How does a binder cover an oily patch of protein surface while accommodating the charges around it? This site on a response regulator receiver protein from Allomuricauda mixes aromatic and aliphatic side chains with aspartates and lysines. Nothing here rests on binding measurements: all structures and outcomes are computed.

Target sequence: MEKTIILVDDDPTFNWVSSKLIQKVSPDLKVKEFSNGRMALDFLQDNFNEKDHYTILLDINMPEMNGWEFMDAIEKSDWANSKSISVYIVSSSTDPSDMETARTYGLIKDYLQKPLNFDVVTDIVSQQ

Starting minibinder, 79 residues: MARMSRRSRRRRRRLRRRLRAARRVARRRRLSDKVRRRLLRILRILLAILDSADDSDDSDDDLDWILDMIIDVLRMINQ

This is the structural model for those sequences.
């Protein structure tokens, strides 16, 4: 069983800092970074292993495929399920409607504010 | 506040001073606008991590990591 963190955010600085933070908290986790939802979805479609777990840290506002479009695609897929996939929204948005929209997706575990910190990452890792 | 030790508060103050100093270096150094914006954004994120509202006493390892990240930024500035 392998555990992978999927960072999906169009901000390369956020991805770089967040990857460093995740690897500090849990050096054994694989971290994959994608700049949009389409690339992340293509990776999962091509590489999904039902014996592994994927934790997706997902931005909302991205070009190509935004976070909600990504969630719609994941929920239509045959391979995604709550045993193999956990999603956390990671956003700067404080809009209550975004938080409410996140609640409509069963795979979304939580809505988190940017930036990630030590305590939040520790909690995410411990929930796997 | 009651959760933080005096030693932890001193370490955090020193790290904030180092972050502010690194920001001043990044602003003054002759860098491209793209590189400068990236380095300043990294430093802003590190400050936010250090100043998180939900922080209890951070371990020495967590604060050491922030220091290591500051050193990495300073190396990028000097490239």
């Amino acid at each position: 069983m392998e555990k992978t963190i999927i960072l999906v955010d169009d901000d390369p600085t956020f991805n770089w800092v967040s990857s460093k933070l995740i690897q500090k908290v849990s050096p054994d986790l694989k971290v994959k970074e994608f700049s949009n939802g389409r690339m992340a979805l293509d990776f999962l479609q091509d590489n999904f292993n039902e014996k592994d777990h994927y934790t997706i840290l997902l931005d909302i506002n991205m070009p190509e495929m935004n976070g909600w479009e990504f969630m719609d695609a994941i929920e239509k897929s045959d391979w995604a399920n709550s045993k193999s996939i956990s999603v956390y929204i990671v956003s700067s948005s404080t809009d209550p409607s975004d938080m409410e929209t996140a609640r409509t997706y069963g795979l979304i575990k939580d809505y988190l504010q940017k930036p990630l910190n030590f305590d939040v990452v520790t909690d995410i890792v411990s929930q796997q | 506040m009651a959760r933080m030790s005096r030693r932890s508060r001193r370490r955090r103050r020193r790290l904030r001073r180092r972050l502010r100093a690194a920001r001043r270096v990044a602003r003054r150094r002759r860098l491209s606008d793209k590189v400068r914006r990236r380095l300043l954004r990294i430093l802003r994120i590190l400050l936010a991590i250090l100043d998180s509202a939900d922080d209890s006493d951070d371990s020495d390892d967590d604060l050491d990591w922030i220091l290591d990240m500051i050193i990495d930024v300073l190396r990028m500035i000097n490239q």

On the binder's second helix, R41 pairs with target D11, while I42, I45, A48 and I49 cover target T13, W16, V17, P115 and F118. On its third helix, W65 and M69 lie across target W16, K20, L21, K24 and F118. Every mutation is in the binder and is made on the best design so far.

## Design 1

Is predicted binding preserved, improved or reduced after S52Y/I66S? Greatly reduced. Binder S52 normally hydrogen-bonds to target N117, and binder I66 rests on target F118. The variant has no reliable bound structure, so crowding by tyrosine and lost hydrophobic contact are only possible explanations.

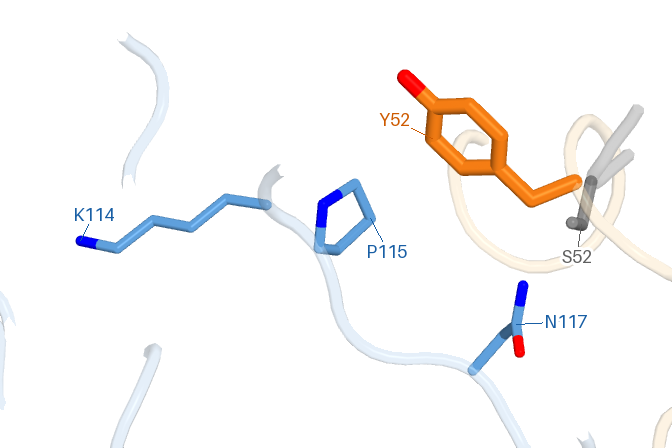
S52Y is shown near target K114, P115 and N117, with the old side chain gray, the new one orange and target residues blue. Dashes in these pictures mark polar contacts in a single prediction; the text counts only contacts that most of the models share.

## Design 2

Is R41K/I49P/D62W/M69Y worth synthesizing for tighter binding? No, it is predicted to bind far worse. The mutations alter contacts with target D11, F118, W16 and K20, and no convincing complex emerges. Proline may disrupt the second helix, though its effect is not isolated.

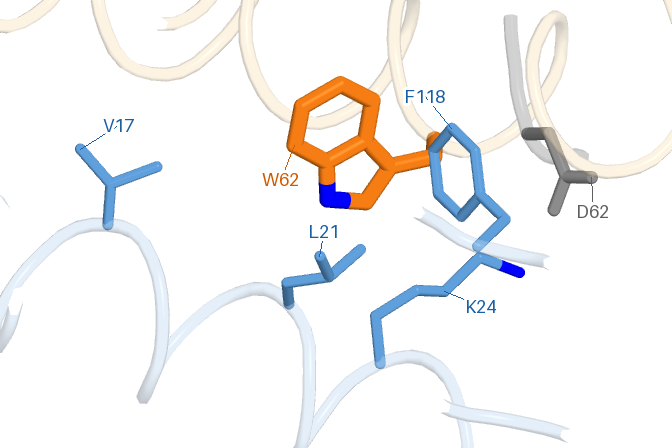
D62W is overlaid on the earlier pose, beside target V17, L21, K24 and F118.

## Design 3

Does I45M/D54R make a worse binder than the best design so far? No, it is predicted to bind better. Where I45 meets target V17, methionine also reaches target T13, F14 and P115. Its longer, flexible chain plausibly fills this surface better, although the loop mutation may contribute: R54 has no stable contact here, but it replaces an acid near target D119. Both mutations carry forward.

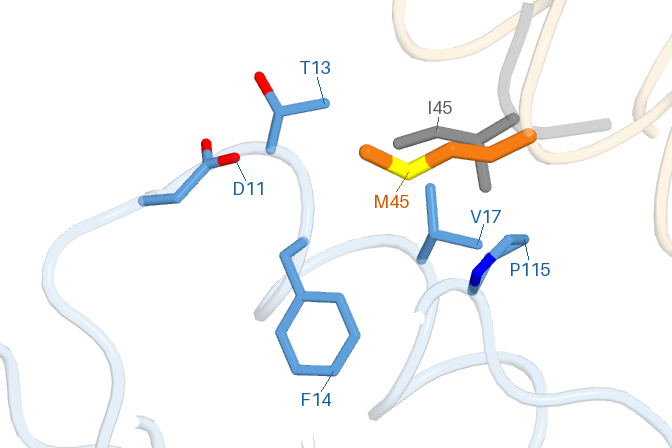
I45M is shown among target D11, T13, F14, V17 and P115.

## Design 4

Up, down or flat: predicted binding after R41Y/A48P? Sharply down. Tyrosine trades the salt bridge to target D11 for a hydrogen bond. Proline sits against target P115 but may strain the binder's second helix, and hydrogen bonds to target N117 and D119 disappear.

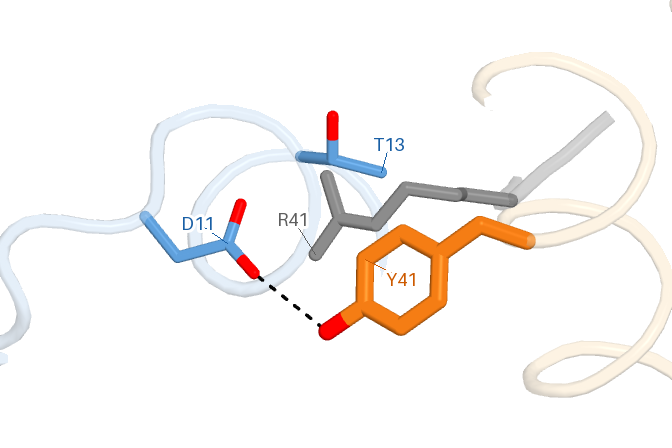
R41Y is shown beside target D11 and T13.

## Design 5

Imagine a binder differing from the best design so far only by R41Y/D61S. How would its affinity compare? It is predicted to be much lower. Binder R41 and D61 form salt bridges with target D11 and K24, respectively. Neutral replacements cannot keep these, which may explain why the variant finds no dependable placement.

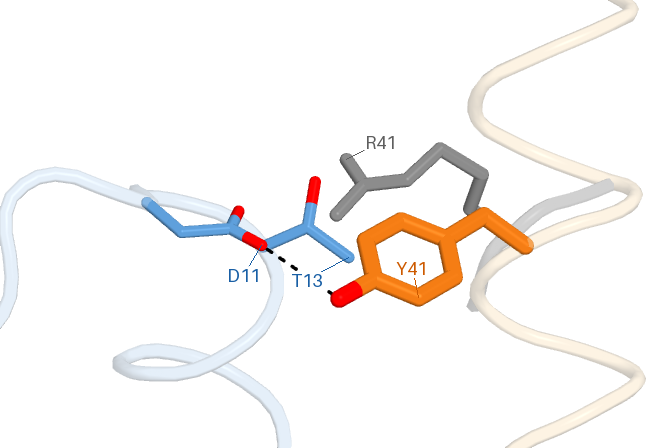
R41Y appears with target D11 and T13.

## Design 6

Does R41Y/I66T preserve, improve or reduce binding? It reduces predicted binding. Tyrosine touches target D11 and T13 without arginine's charge pairing. Binder position 66 only grazes target F118 before and after, while binder A53 loses its contact with that ring.

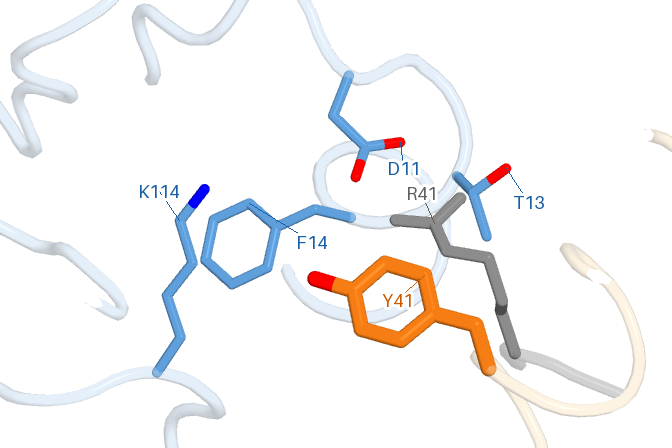
R41Y is shown with target D11, T13, F14 and K114.

## Design 7

Is R41I/I66L worth making for tighter binding? No, much weaker binding is expected. Isoleucine can neither pair with target D11 nor hydrogen-bond to target T13 through its side chain. That seems costlier than a conservative swap on the third helix, but there is no trustworthy complex to check.

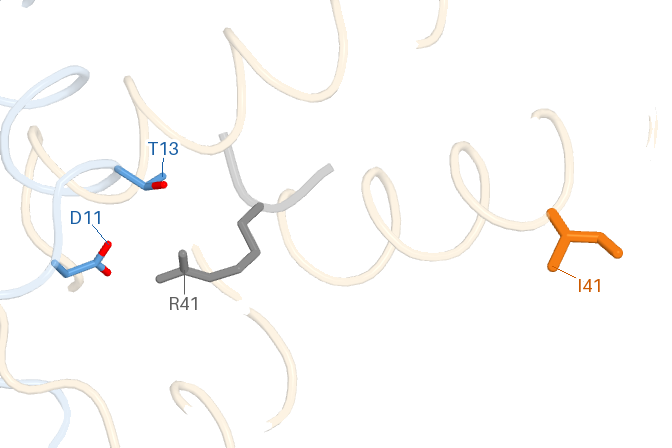
R41I is overlaid on the earlier pose, near target D11 and T13.

## Design 8

Is the binder worse after R38Y/D62G? Yes, it is predicted to be far worse. Binder R38 only brushes target P12 and T13, whereas binder D62 pairs with target K24 and touches target F118. Glycine removes that side chain and may loosen the third helix, though the variant's placement is uncertain.

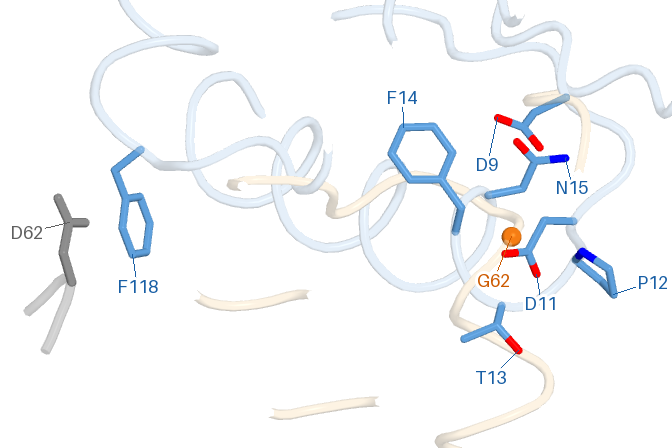
D62G is overlaid on the earlier pose, with target residues including D11, P12, T13 and F118.

## Design 9

Does binding go up, down or stay flat after I42Q/I49N? Far down, by prediction. These second-helix isoleucines cover target T13, W16, V17 and F118. No credible complex forms with the amides, perhaps because burying polar groups against largely oily surface is costly.

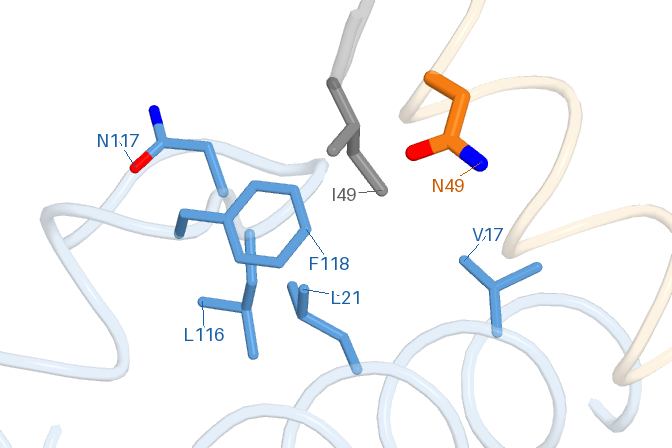
I49N is overlaid on the earlier pose, near target V17, L21 and F118.

## Design 10

Suppose only S56K/D62W changes. How does affinity compare? It is predicted to be lower. The binder's loop loses its hydrogen bond to target D119, and tryptophan keeps contact with target F118 but gives up the salt bridge to target K24. New packing elsewhere, on target P115 and W16, apparently does not compensate.

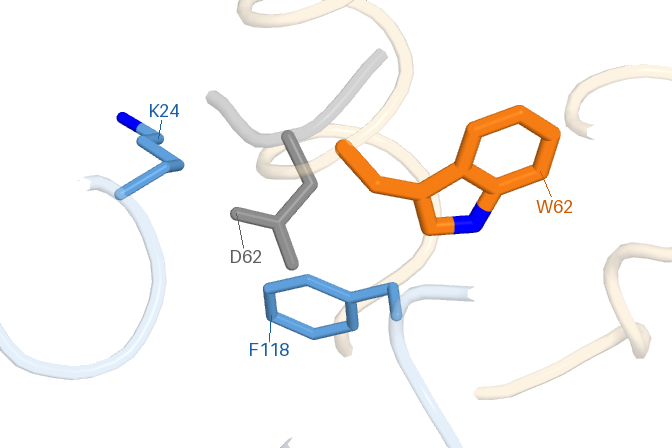
D62W is shown beside target K24 and F118.

## Design 11

Is computed binding preserved, improved or reduced following R38N/R41N? Greatly reduced. Short, neutral asparagine cannot reproduce the salt bridge from binder R41 to target D11, and the second helix sheds positive charge at both positions. Without a reliable bound structure, the cause remains an inference.

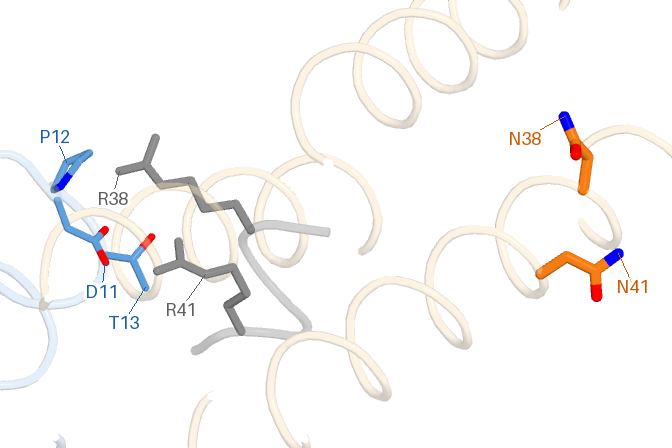
R38N and R41N are overlaid on the earlier pose, near target D11, P12 and T13.

## Design 12

Is A53I/D62Q worth synthesizing for tighter binding? Likely yes, since predicted binding improves. Both positions touch target F118 before and after, and the larger isoleucine in the loop may cover the ring more fully. Glutamine gives up a salt bridge to target K24, so that pairing at position 62 appears dispensable. Hydrogen bonds to target N117 and D119 also go. Both mutations carry forward, with the credit undivided.

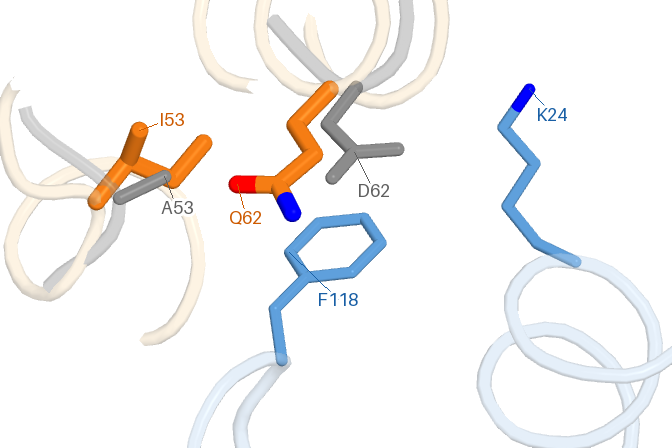
A53I and D62Q are shown with target K24 and F118.

## Design 13

Is R41Y/D72T a worse binder than the best design so far? Yes, far worse in the prediction. A hydrogen bond replaces the salt bridge to target D11, and binder R38 slips off target T13. Position 72 on the third helix has no lasting contact either way, so the contacts only partly explain the size of the drop.

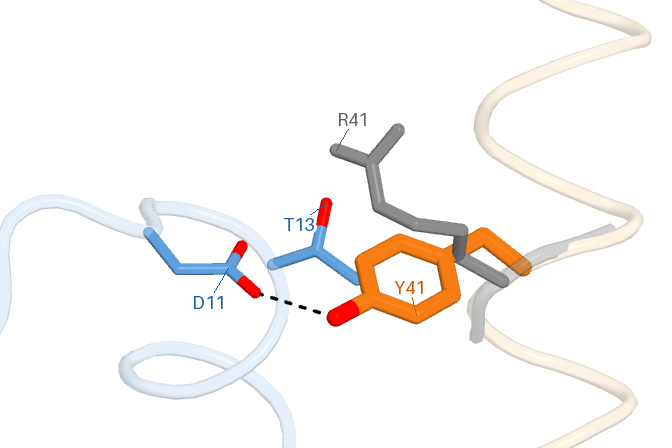
R41Y is drawn alongside target D11 and T13.

## Design 14

Up, down or flat: modelled binding after R38Y/M45S/S52A/D61Y? Steeply down. Serine is probably too small to replace methionine against target T13, F14, V17 and P115, and D61Y removes the remaining salt bridge to target K24. With four mutations and no settled pose, blame cannot be assigned.

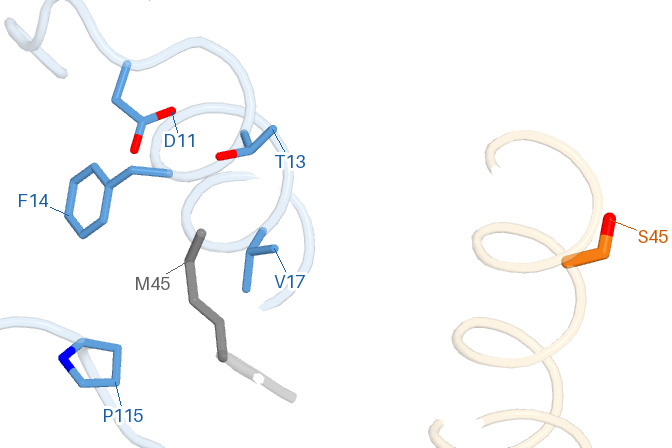
M45S is overlaid on the earlier pose, among target T13, F14, V17 and P115.

## Design 15

Picture the best design so far with S8A/R44S/D51E/V73A. How would affinity compare? It is predicted to be higher. None of the original residues holds a contact, and of the new ones only A73 grazes target W16. Binder D72 and M76 now rest on that tryptophan, so the smaller alanine may let the third helix settle closer, although no design tests it alone. All four mutations carry forward.

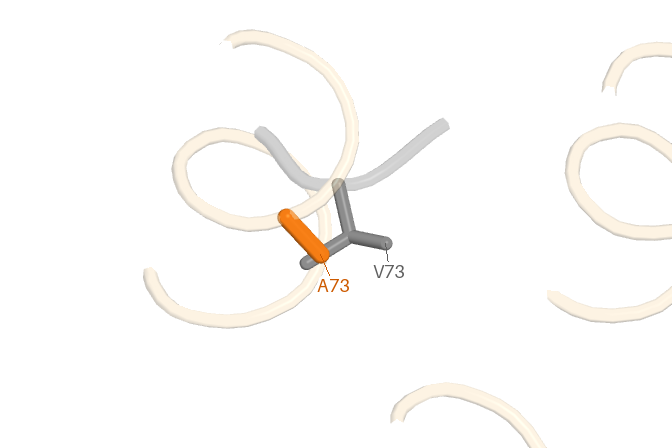
V73A is shown with no target residue close enough to be drawn.

## Design 16

Is predicted binding preserved, improved or reduced by R41Y/D57P? Roughly preserved, and the mutations are not kept. Tyrosine replaces the salt bridge with a hydrogen bond to target D11 and packing against target D11 and T13. Loop position 57 stays off the target. Losing arginine is therefore not always costly, though the contacts do not explain why it is tolerated here.

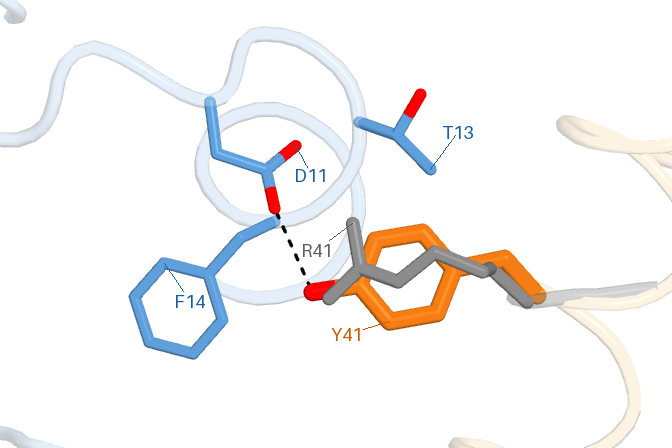
R41Y is shown near target D11, T13 and F14.

## Design 17

Is R38W/I49M/S52N/D61F worth making for tighter binding? No, it is expected to bind far worse. Tryptophan adds contact with target W16, but methionine shifts from target F118 to target V17, L21 and P115, and asparagine scarcely reaches target N117. Binder I53 also leaves target F118. Phenylalanine touches that ring but cannot pair with target K24, and a salt bridge that binder R54 has by now formed with target D119 breaks. The new packing seems not to repay these losses.

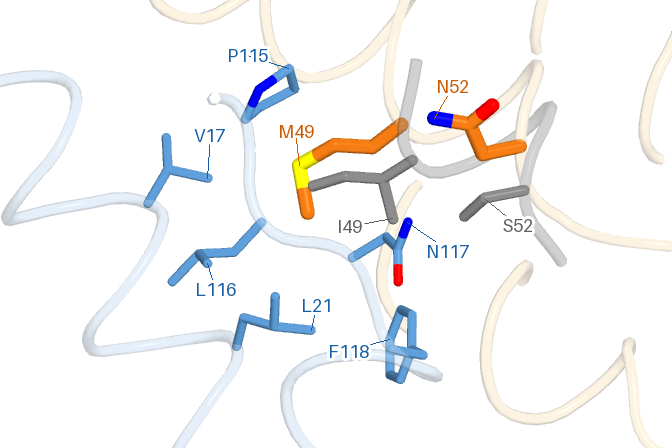
I49M and S52N are shown with target V17, L21, P115, N117 and F118.

## What this target wants

The best design overall is design 15, predicted to bind far better than the start, with a confidently modelled interface. It carries S8A/R44S/I45M/D51E/A53I/D54R/D62Q/V73A.

Final sequence: MARMSRRARRRRRRLRRRLRAARRVARRRRLSDKVRRRLLRILSMLLAILESIRDSDDSDDQLDWILDMIIDALRMINQ

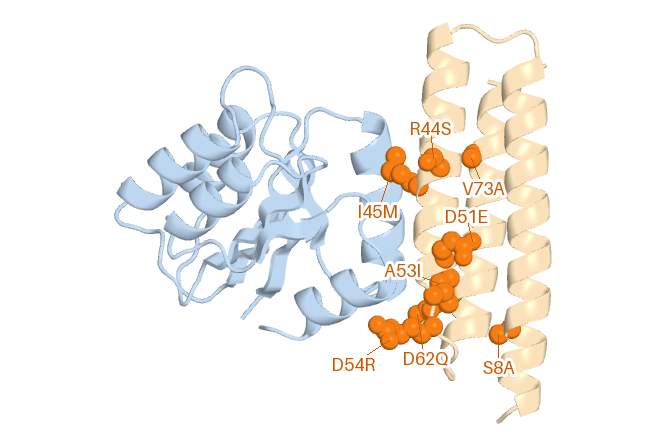
The final complex shows the target in pale blue and the binder in pale orange, with side chains that differ from the start as orange spheres.

The predictions favor a hydrophobic center: binder I42 against target W16 and V17, a long, flexible M45 reaching target F14 and P115, and binder I49 and I53 on target F118. On the third helix, Q62 and aromatic W65 also cover target F118, while binder M69, D72 and M76 meet target W16, with a small alanine at binder position 73.

Around that center, they favor complementary charges: binder R41, R54 and D61 facing target D11, D119 and K24, respectively. Arginine is the safest choice at 41, where tyrosine breaks even in only one combination.

The predictions argue against prolines in the second helix, polar replacements at 42, 45 and 49, glycine or tryptophan at 62, and removal of the acid at 61. Because every design changes several residues, these preferences are inferred from combinations.